Mutations in a nanobody modelled against a DUF4177 domain-containing protein

Target, a DUF4177 domain-containing protein from Flavobacteriales bacterium: MGLGLGAITLLALRPSPQAATYQWKQFSTIESVVPAGLGRSRVITSGPDGQAIEKEMKNFYSIAGINFTNVALNDRTIVETITAYTADGWELFTVTTGVNSPAEDKGGTGIFITRYLFRKAV

Starting nanobody, numbered sequentially along the chain: EVKLVESGGGLVQPGGSLRLSCAASGSLSRFLEMGWYRQTPGKQRDLVADIFSTGAAFYGDSVKGRFTISRDNTKNTVYLQMNSLKPEDTAVYYCYGESSNGVFYWGQGTQVTVSS

Folding the sequences together gives this model.
Amino acid sequence: MGLGLGAITLLALRPSPQAATYQWKQFSTIESVVPAGLGRSRVITSGPDGQAIEKEMKNFYSIAGINFTNVALNDRTIVETITAYTADGWELFTVTTGVNSPAEDKGGTGIFITRYLFRKAV
Amino acid sequence: EVKLVESGGGLVQPGGSLRLSCAASGSLSRFLEMGWYRQTPGKQRDLVADIFSTGAAFYGDSVKGRFTISRDNTKNTVYLQMNSLKPEDTAVYYCYGESSNGVFYWGQGTQVTVSS
């Protein structure tokens, strides 16, 4: 009685591994492909009361096409932001990106929205 | 309790300089992000400058080249050196900081007035 019951009871009563609980944090980038430098590109970090801290980034396009210097400056900003978060103990969990189309009569323009989601185990 | 305390505001003539300081009181040892907003009555607040604990810094377009943000992580203090001040820099300047726990703190604000 005790042998079979004890072994089965131990296996049956073994707790499932507890899922870790996490704090979550995100920053976002909005990068414009609007011609003539008319975009409003931003890196957006958390702020109080549901408001964000919006920091300026460079727009990708001019009338003359892609501004590669601006792409490189934005890449640096993104890396610096990731580095600051990871130095504070946040682990990059996933990155998602999407494109929002502008008004259809504008043609060939838009914005990239990228979300960098971080977590820290509690 | 953690508080942010600004100092260094005042009245200055156009072309002059001021240095703002913002120090955290209490036992909090680290801020991920610190910075300055400013607000003129009747207007939305402006981001002036922002700095990460790593030293990476960001500036609003209207102050770029004239203002410098810096921080001393051992004192949990952020500084704003404001040079070549203009009347449009007149505002209440608010310090902010985000702790490693994700909690935001604001200072009470300090007035900067640029006028002849």
């Amino acid at each position: 009685m005790g042998l079979g019951l004890g072994a089965i009871t131990l296996l049956a009563l073994r707790p499932s591994p507890q899922a870790a609980t996490y704090q979550w944090k995100q920053f976002s980038t909005i990068e414009s492909v609007v011609p003539a430098g008319l975009g409003r590109s931003r890196v957006i970090t958390s702020g109080p009361d549901g408001q964000a801290i919006e920091k300026e980034m460079k727009n990708f396009y001019s009338i003359a096409g892609i501004n590669f210097t601006n792409v490189a400056l934005n890449d640096r900003t993104i890396v610096e932001t990731i580095t600051a978060y990871t130095a504070d103990g946040w682990e990059l969990f996933t990155v998602t990106t999407g494109v929002n189309s502008p008004a259809e009569d504008k043609g060939g323009t838009g914005i990239f929205i990228t979300r960098y989601l971080f977590r820290k185990a509690v | 309790e953690v508080k942010l305390v600004e100092s260094g505001g005042g009245l200055v003539q156009p072309g002059g300089s001021l240095r703002l300081s913002c120090a955290a009181s209490g036992s909090l040892s680290r801020f991920l992000e610190m910075g300055w907003y400013r607000q003129t009555p009747g207007k939305q607040r402006d981001l002036v400058a922002d700095i990460f604990s790593t030293g990476a810094a960001f500036y609003g377009d209207s102050v770029k080249g004239r203002f410098t943000i810096s921080r001393d992580n051992t004192k949990n203090t952020v500084y704003l050196q404001m040079n070549s001040l203009k009347p449009e820099d007149t505002a209440v300047y608010y310090c902010y900081g985000e702790s490693s726990n994700g909690v935001f703190y604001w200072g009470q604000g300090t007035q900067v007035t640029v006028s002849s």

All structures, and all judgements of whether binding rose, fell or held, were computed rather than measured.

When D50→K, F52→W and T54→Y were made in CDR2, the nanobody was predicted to bind far worse than its parent, the starting design. No reliable pose emerged. In the parent, D50 formed a salt bridge with target K55, while F52 and T54 lay against the target helix around A84. Charge repulsion and crowding were both plausible, but could not be separated.

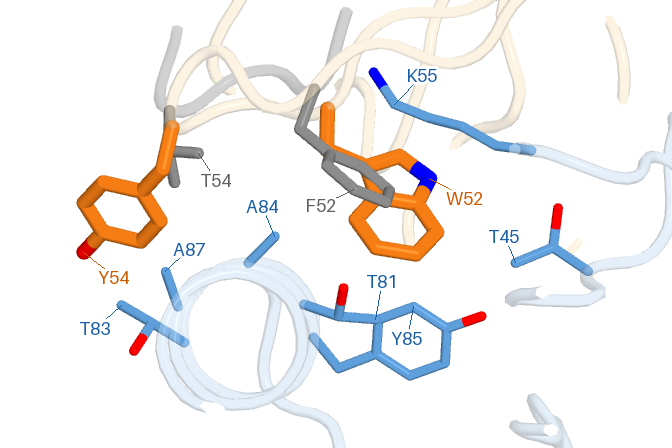
F52→W and T54→Y near target T81, A84 and Y85, with old side chains gray, new ones orange and target residues blue. Dashes in these pictures mark polar contacts in a single prediction; the text follows the consensus of the predictions, so the two can differ.

With R30→G in CDR1 and F52→K and F58→L in CDR2, predicted binding was much looser. The complex could not be modelled with confidence. R30 had only grazed target D88, but F52 had covered target T81, A84 and Y85, and F58 had covered target V43, K55 and T77. Losing both rings probably cost more than losing the arginine.

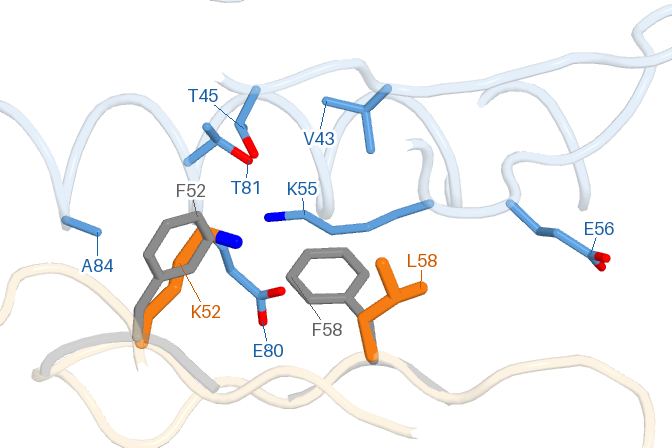
F58→L and F52→K, overlaid on the parent pose, near target V43, K55, T81 and A84.

Incorporating A56→K in CDR2 with S100→R and N101→F in CDR3 left predicted affinity about the same, and the parent was retained. K56 added a salt bridge to target E80, and F101 made a backbone hydrogen bond to target Q23. R100 lost the serine's hydrogen bond to target D88 and brought positive charge close to target K120. Gains and losses may have cancelled.

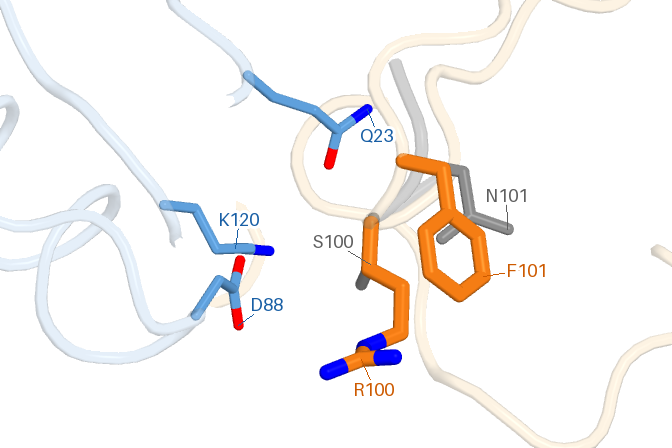
S100→R and N101→F near target Q23, D88 and K120.

When A56→L in CDR2 and S99→N in CDR3 were made, the mutant was predicted to bind better, and it became the parent. Alanine had touched only target E80, whereas leucine also reached target T77. N99 just brushed target D88. Binder F52 and T54 gained packing, although the salt bridge from D50 to target K55 disappeared. Fuller coverage of the helix was a likely explanation, but neither mutation was tested alone.

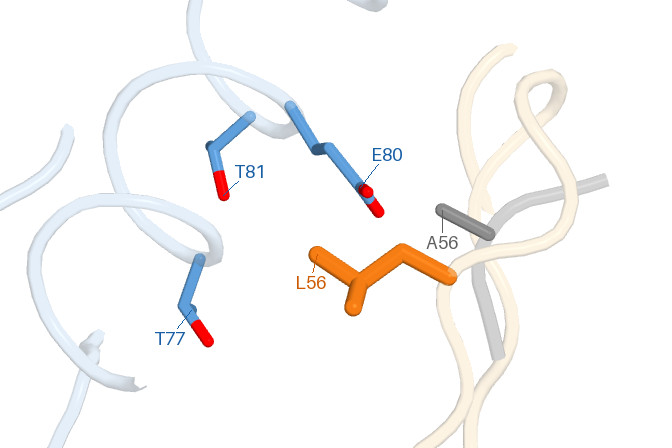
A56→L near target T77, E80 and T81.

The combination of L32→D in CDR1, L56→R and S100→R was predicted to bind much more loosely. It gave no dependable pose. L32 had nestled among target K25, A84, Y85 and D88, where aspartate would bury a charge beside another acid. This seemed the likeliest cause, since the earlier mutant with K56 and R100 had been tolerated.

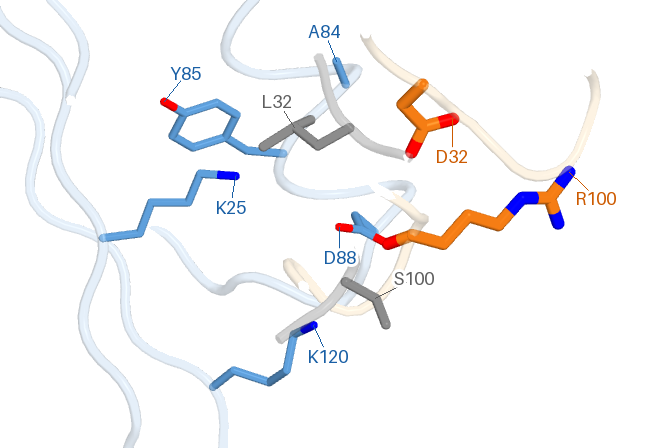
L32→D and S100→R near target K25, Y85, D88 and K120.

Incorporating Y96→N at the base of CDR3 sharply reduced predicted affinity. Tyrosine had rested on I53 of the target sheet, whereas the small, polar asparagine scarcely reached target P48. Binder E33 also lost its hydrogen bond to target T45, suggesting that Y96 helped to seat neighbouring residues.

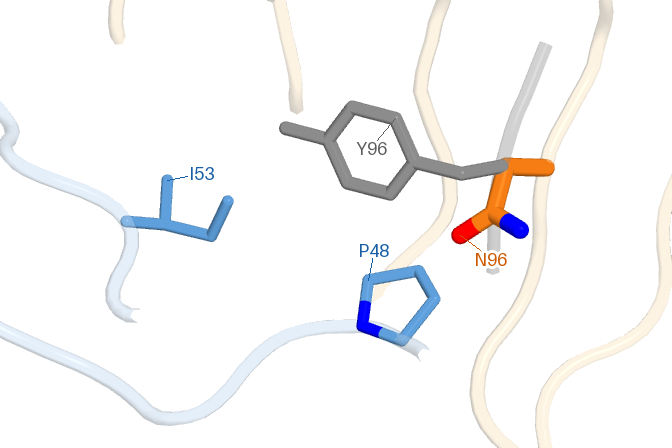
Y96→N near target P48 and I53.

When F52→L and the CDR3 mutation F104→Y were made, binding was predicted to be worse. Leucine kept target T81 and A84 but no longer reached target T45 or K55. Y104 still lay along target S46, G47 and P48, and added a hydrogen bond to the S46 backbone. That bond evidently did not offset the cost of the pair.

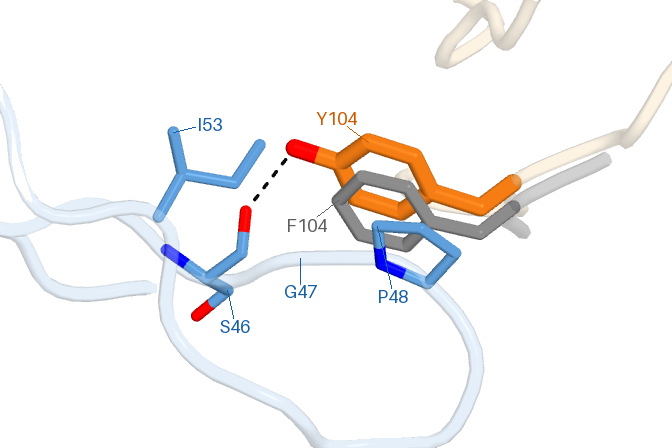
F104→Y near target S46, G47, P48 and I53.

With T54→Y alone, the mutant was predicted to bind more loosely. Threonine had contacted target T83 and A84, while tyrosine lay farther along the helix, on T83 and A87. Binder F52 lost contact with target T45 and K55, so the bulky ring may have displaced CDR2.

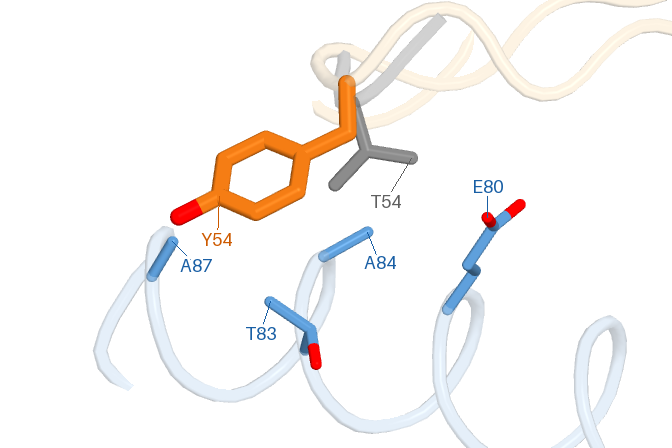
T54→Y near target T83, A84 and A87.

Incorporating R30→F, F58→Y and F104→Q greatly reduced predicted affinity. No convincing complex was obtained. R30 had been peripheral, but F58 had packed against target V43, K55 and T77, and F104 against target S46, G47 and P48. Making both of these contacts more polar may have been responsible.

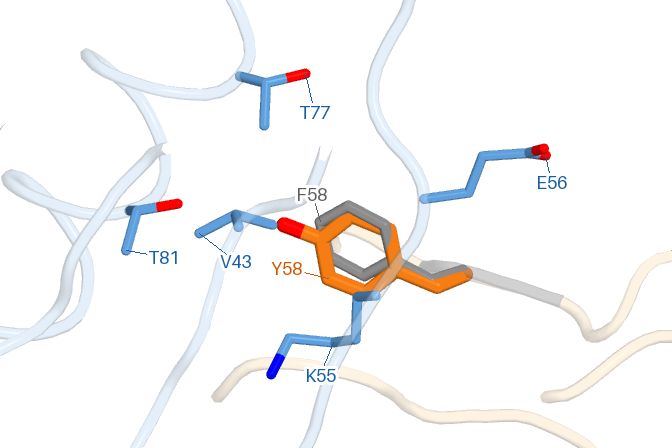
F58→Y, overlaid on the parent pose, near target V43, K55 and T77.

When T54→E was made, the nanobody was predicted to bind about equally well, and the parent stood. Glutamate traded target T83 for A87 but kept A84, and binder F52 preserved its packing. A flexible side chain apparently fitted where the rigid tyrosine had not, though its charge found no partner.

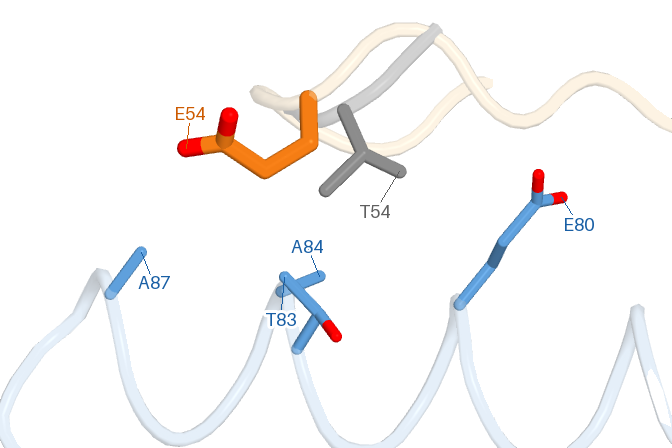
T54→E near target T83, A84 and A87.

With F58→Y on its own, predicted binding was looser. The ring left target V43 and T77 and settled on target I53 and K55, while binder T54 lost target T83. The added hydroxyl formed no hydrogen bond and probably suited the original, largely nonpolar site poorly.

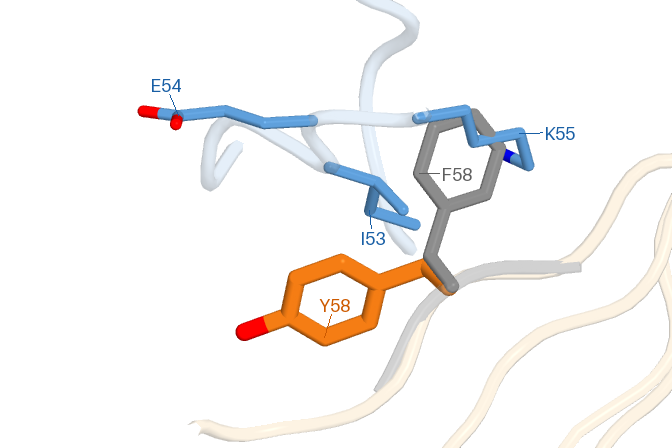
F58→Y near target I53, E54 and K55, with the parent overlaid on the mutant pose.

Incorporating F58→W and Y96→W lowered predicted affinity substantially. W58 retained target V43, K55 and T77, and W96 touched target P48 as well as I53. However, binder E33 lost its hydrogen bond to target T45, as it had with Y96→N, and D50 and F52 lost some packing on the sheet. The larger rings may have held their neighbours away from the target.

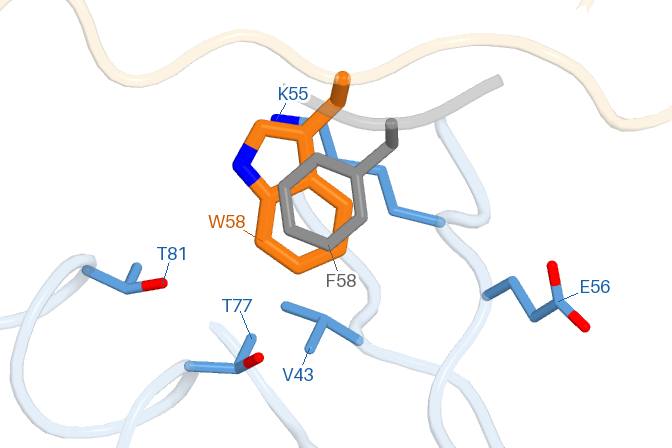
F58→W near target V43, K55 and T77.

When S53→N was made in CDR2, the mutant was predicted to bind better, and it replaced the parent. Serine had hardly reached target A84. Asparagine packed against that residue and hydrogen-bonded to its backbone, presumably because the longer amide could span the gap. Binder S100 also regained its hydrogen bond to target D88, and D50 its salt bridge to target K55.

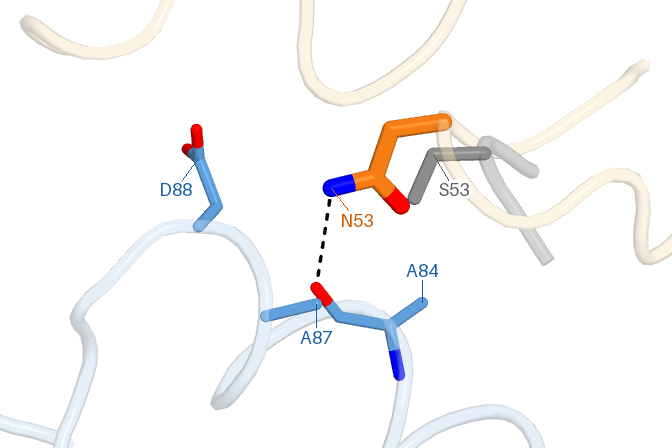
S53→N near target A84, A87 and D88.

Combining F52→L and F104→Y on this new parent gave looser predicted binding. Leucine held target T81 and A84 but gave up K55 and Y85, and Y104 again bonded to the backbone of target S46. Either the lost packing or the cost of shielding a hydroxyl from water could have explained the result.

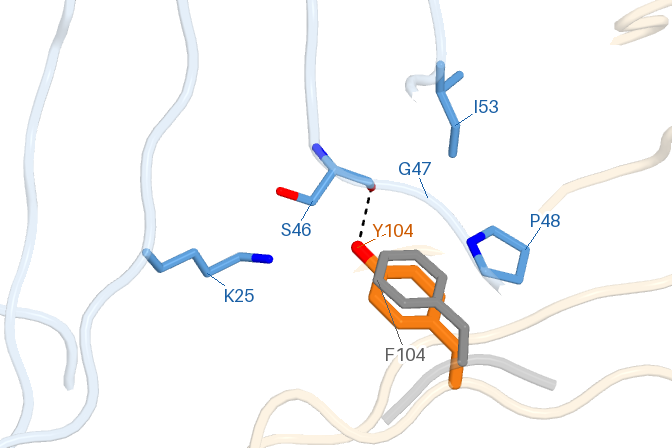
F104→Y near target S46, G47 and P48.

Incorporating E33→R in CDR1 with F52→L and A57→Q in CDR2 raised predicted affinity, and this mutant became the parent. R33 gave up the salt bridge to target K55, but kept the hydrogen bond to target T45 and added one to the S46 backbone. L52 again packed only on target T81 and A84. Position 57, previously without a steady contact, bonded through its backbone to target K55.

The surrounding contacts shifted too. Binder D50 moved from target K55 to I53, framework Y37 met target P48, and T54 bonded to the backbone of target E80. New hydrogen bonds appeared to outweigh the lost salt bridges, although no single mutation could be credited.

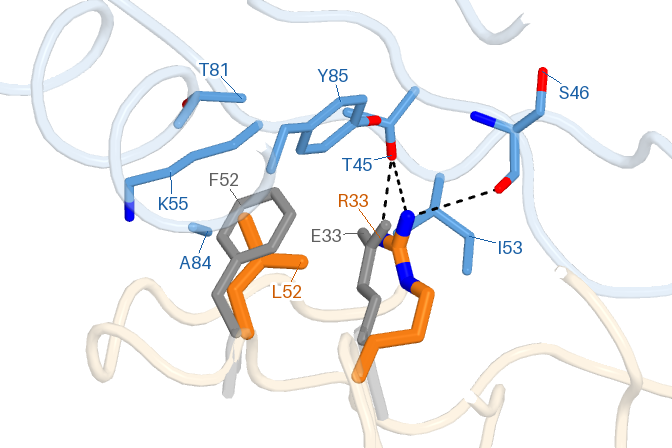
F52→L and E33→R near target T45, S46, K55, T81 and A84.

When R33→Y, F58→M and F104→L were made, the nanobody was predicted to bind far worse. Its placement on the target was uncertain. The mutations removed the arginine bonded to target T45 and S46, the ring spanning target T45 and I53 to K55, and the ring on target G47 and P48. Disturbing so much of the contact with the sheet was probably too costly.

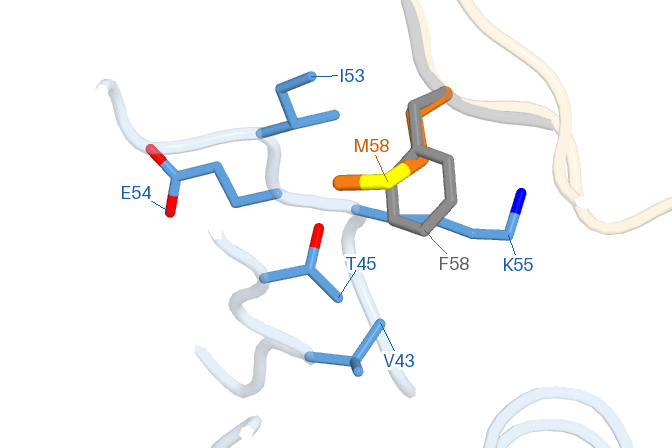
F58→M, overlaid on the parent pose, near target T45, I53, E54 and K55.

With E98→I in CDR3, predicted binding was much looser. No trustworthy pose was found. Glutamate had formed a salt bridge with target K25, which isoleucine could not replace. As the only mutation, it suggested that this charge pair was an anchor.

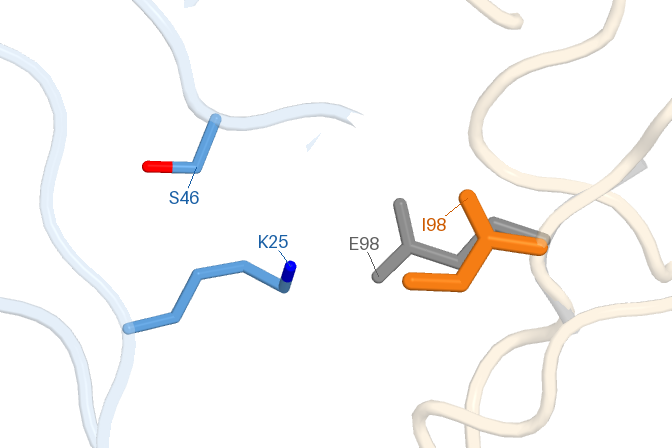
E98→I, overlaid on the parent pose, near target K25 and S46.

Incorporating R33→K, Q57→A and F104→Y reduced predicted affinity. K33 preserved the hydrogen bonds to target T45 and S46, and A57 kept the backbone bond to target K55. Y104 retained target P48 but lost G47. These small differences did not clearly explain the decline, although every mutant carrying Y104 had fared worse than its parent.

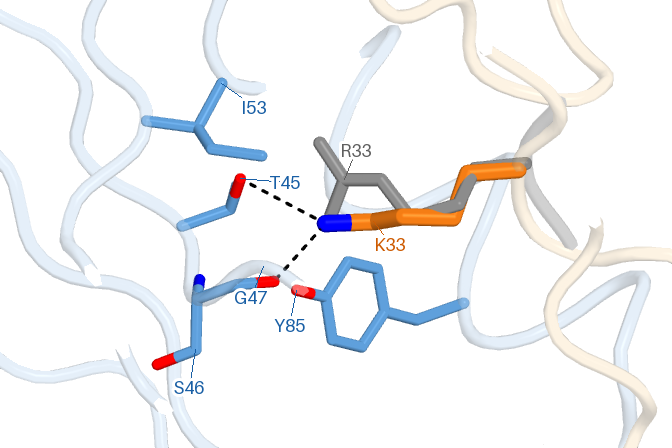
R33→K near target T45, S46 and G47.

The best design carried E33→R, F52→L, S53→N, A56→L, A57→Q and S99→N. It had a confidently modelled interface and was predicted to bind far better than the starting nanobody.

Final sequence: EVKLVESGGGLVQPGGSLRLSCAASGSLSRFLRMGWYRQTPGKQRDLVADILNTGLQFYGDSVKGRFTISRDNTKNTVYLQMNSLKPEDTAVYYCYGENSNGVFYWGQGTQVTVSS

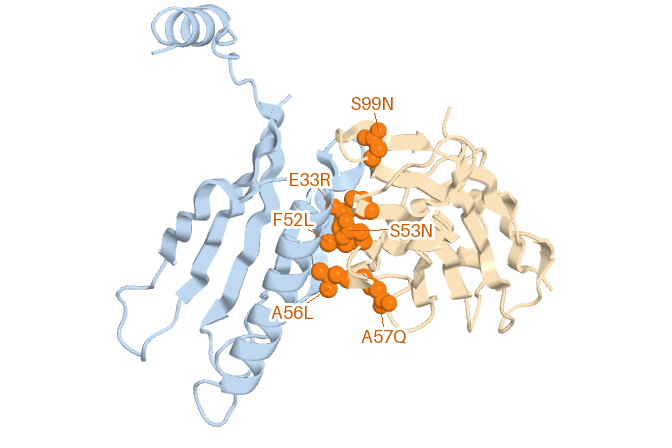
The final complex, with the target pale blue, the binder pale orange and side chains that differ from the start as orange spheres.

Overall, the predictions favored a binder that covered both the target helix from T77 to D88 and the adjacent sheet. On the helix, they favored nonpolar residues at binder positions 32, 52 and 56, with leucine at each in the best design, and asparagine at 53 to reach the backbone of target A84. Position 54 accepted threonine or glutamate. On the sheet, they favored binder E98 opposite target K25, F58 against target K55, and Y96 and F104 around target P48. R33, bonded to target T45 and S46, was favored in combination with L52 and Q57.

The predictions argued against removing the acid at binder position 98, shrinking Y96, or placing tyrosine at 54 or 58. On the weaker evidence of combined mutations, they also disfavored a charge at 32, tryptophan at 58 and 96, and replacement of F104.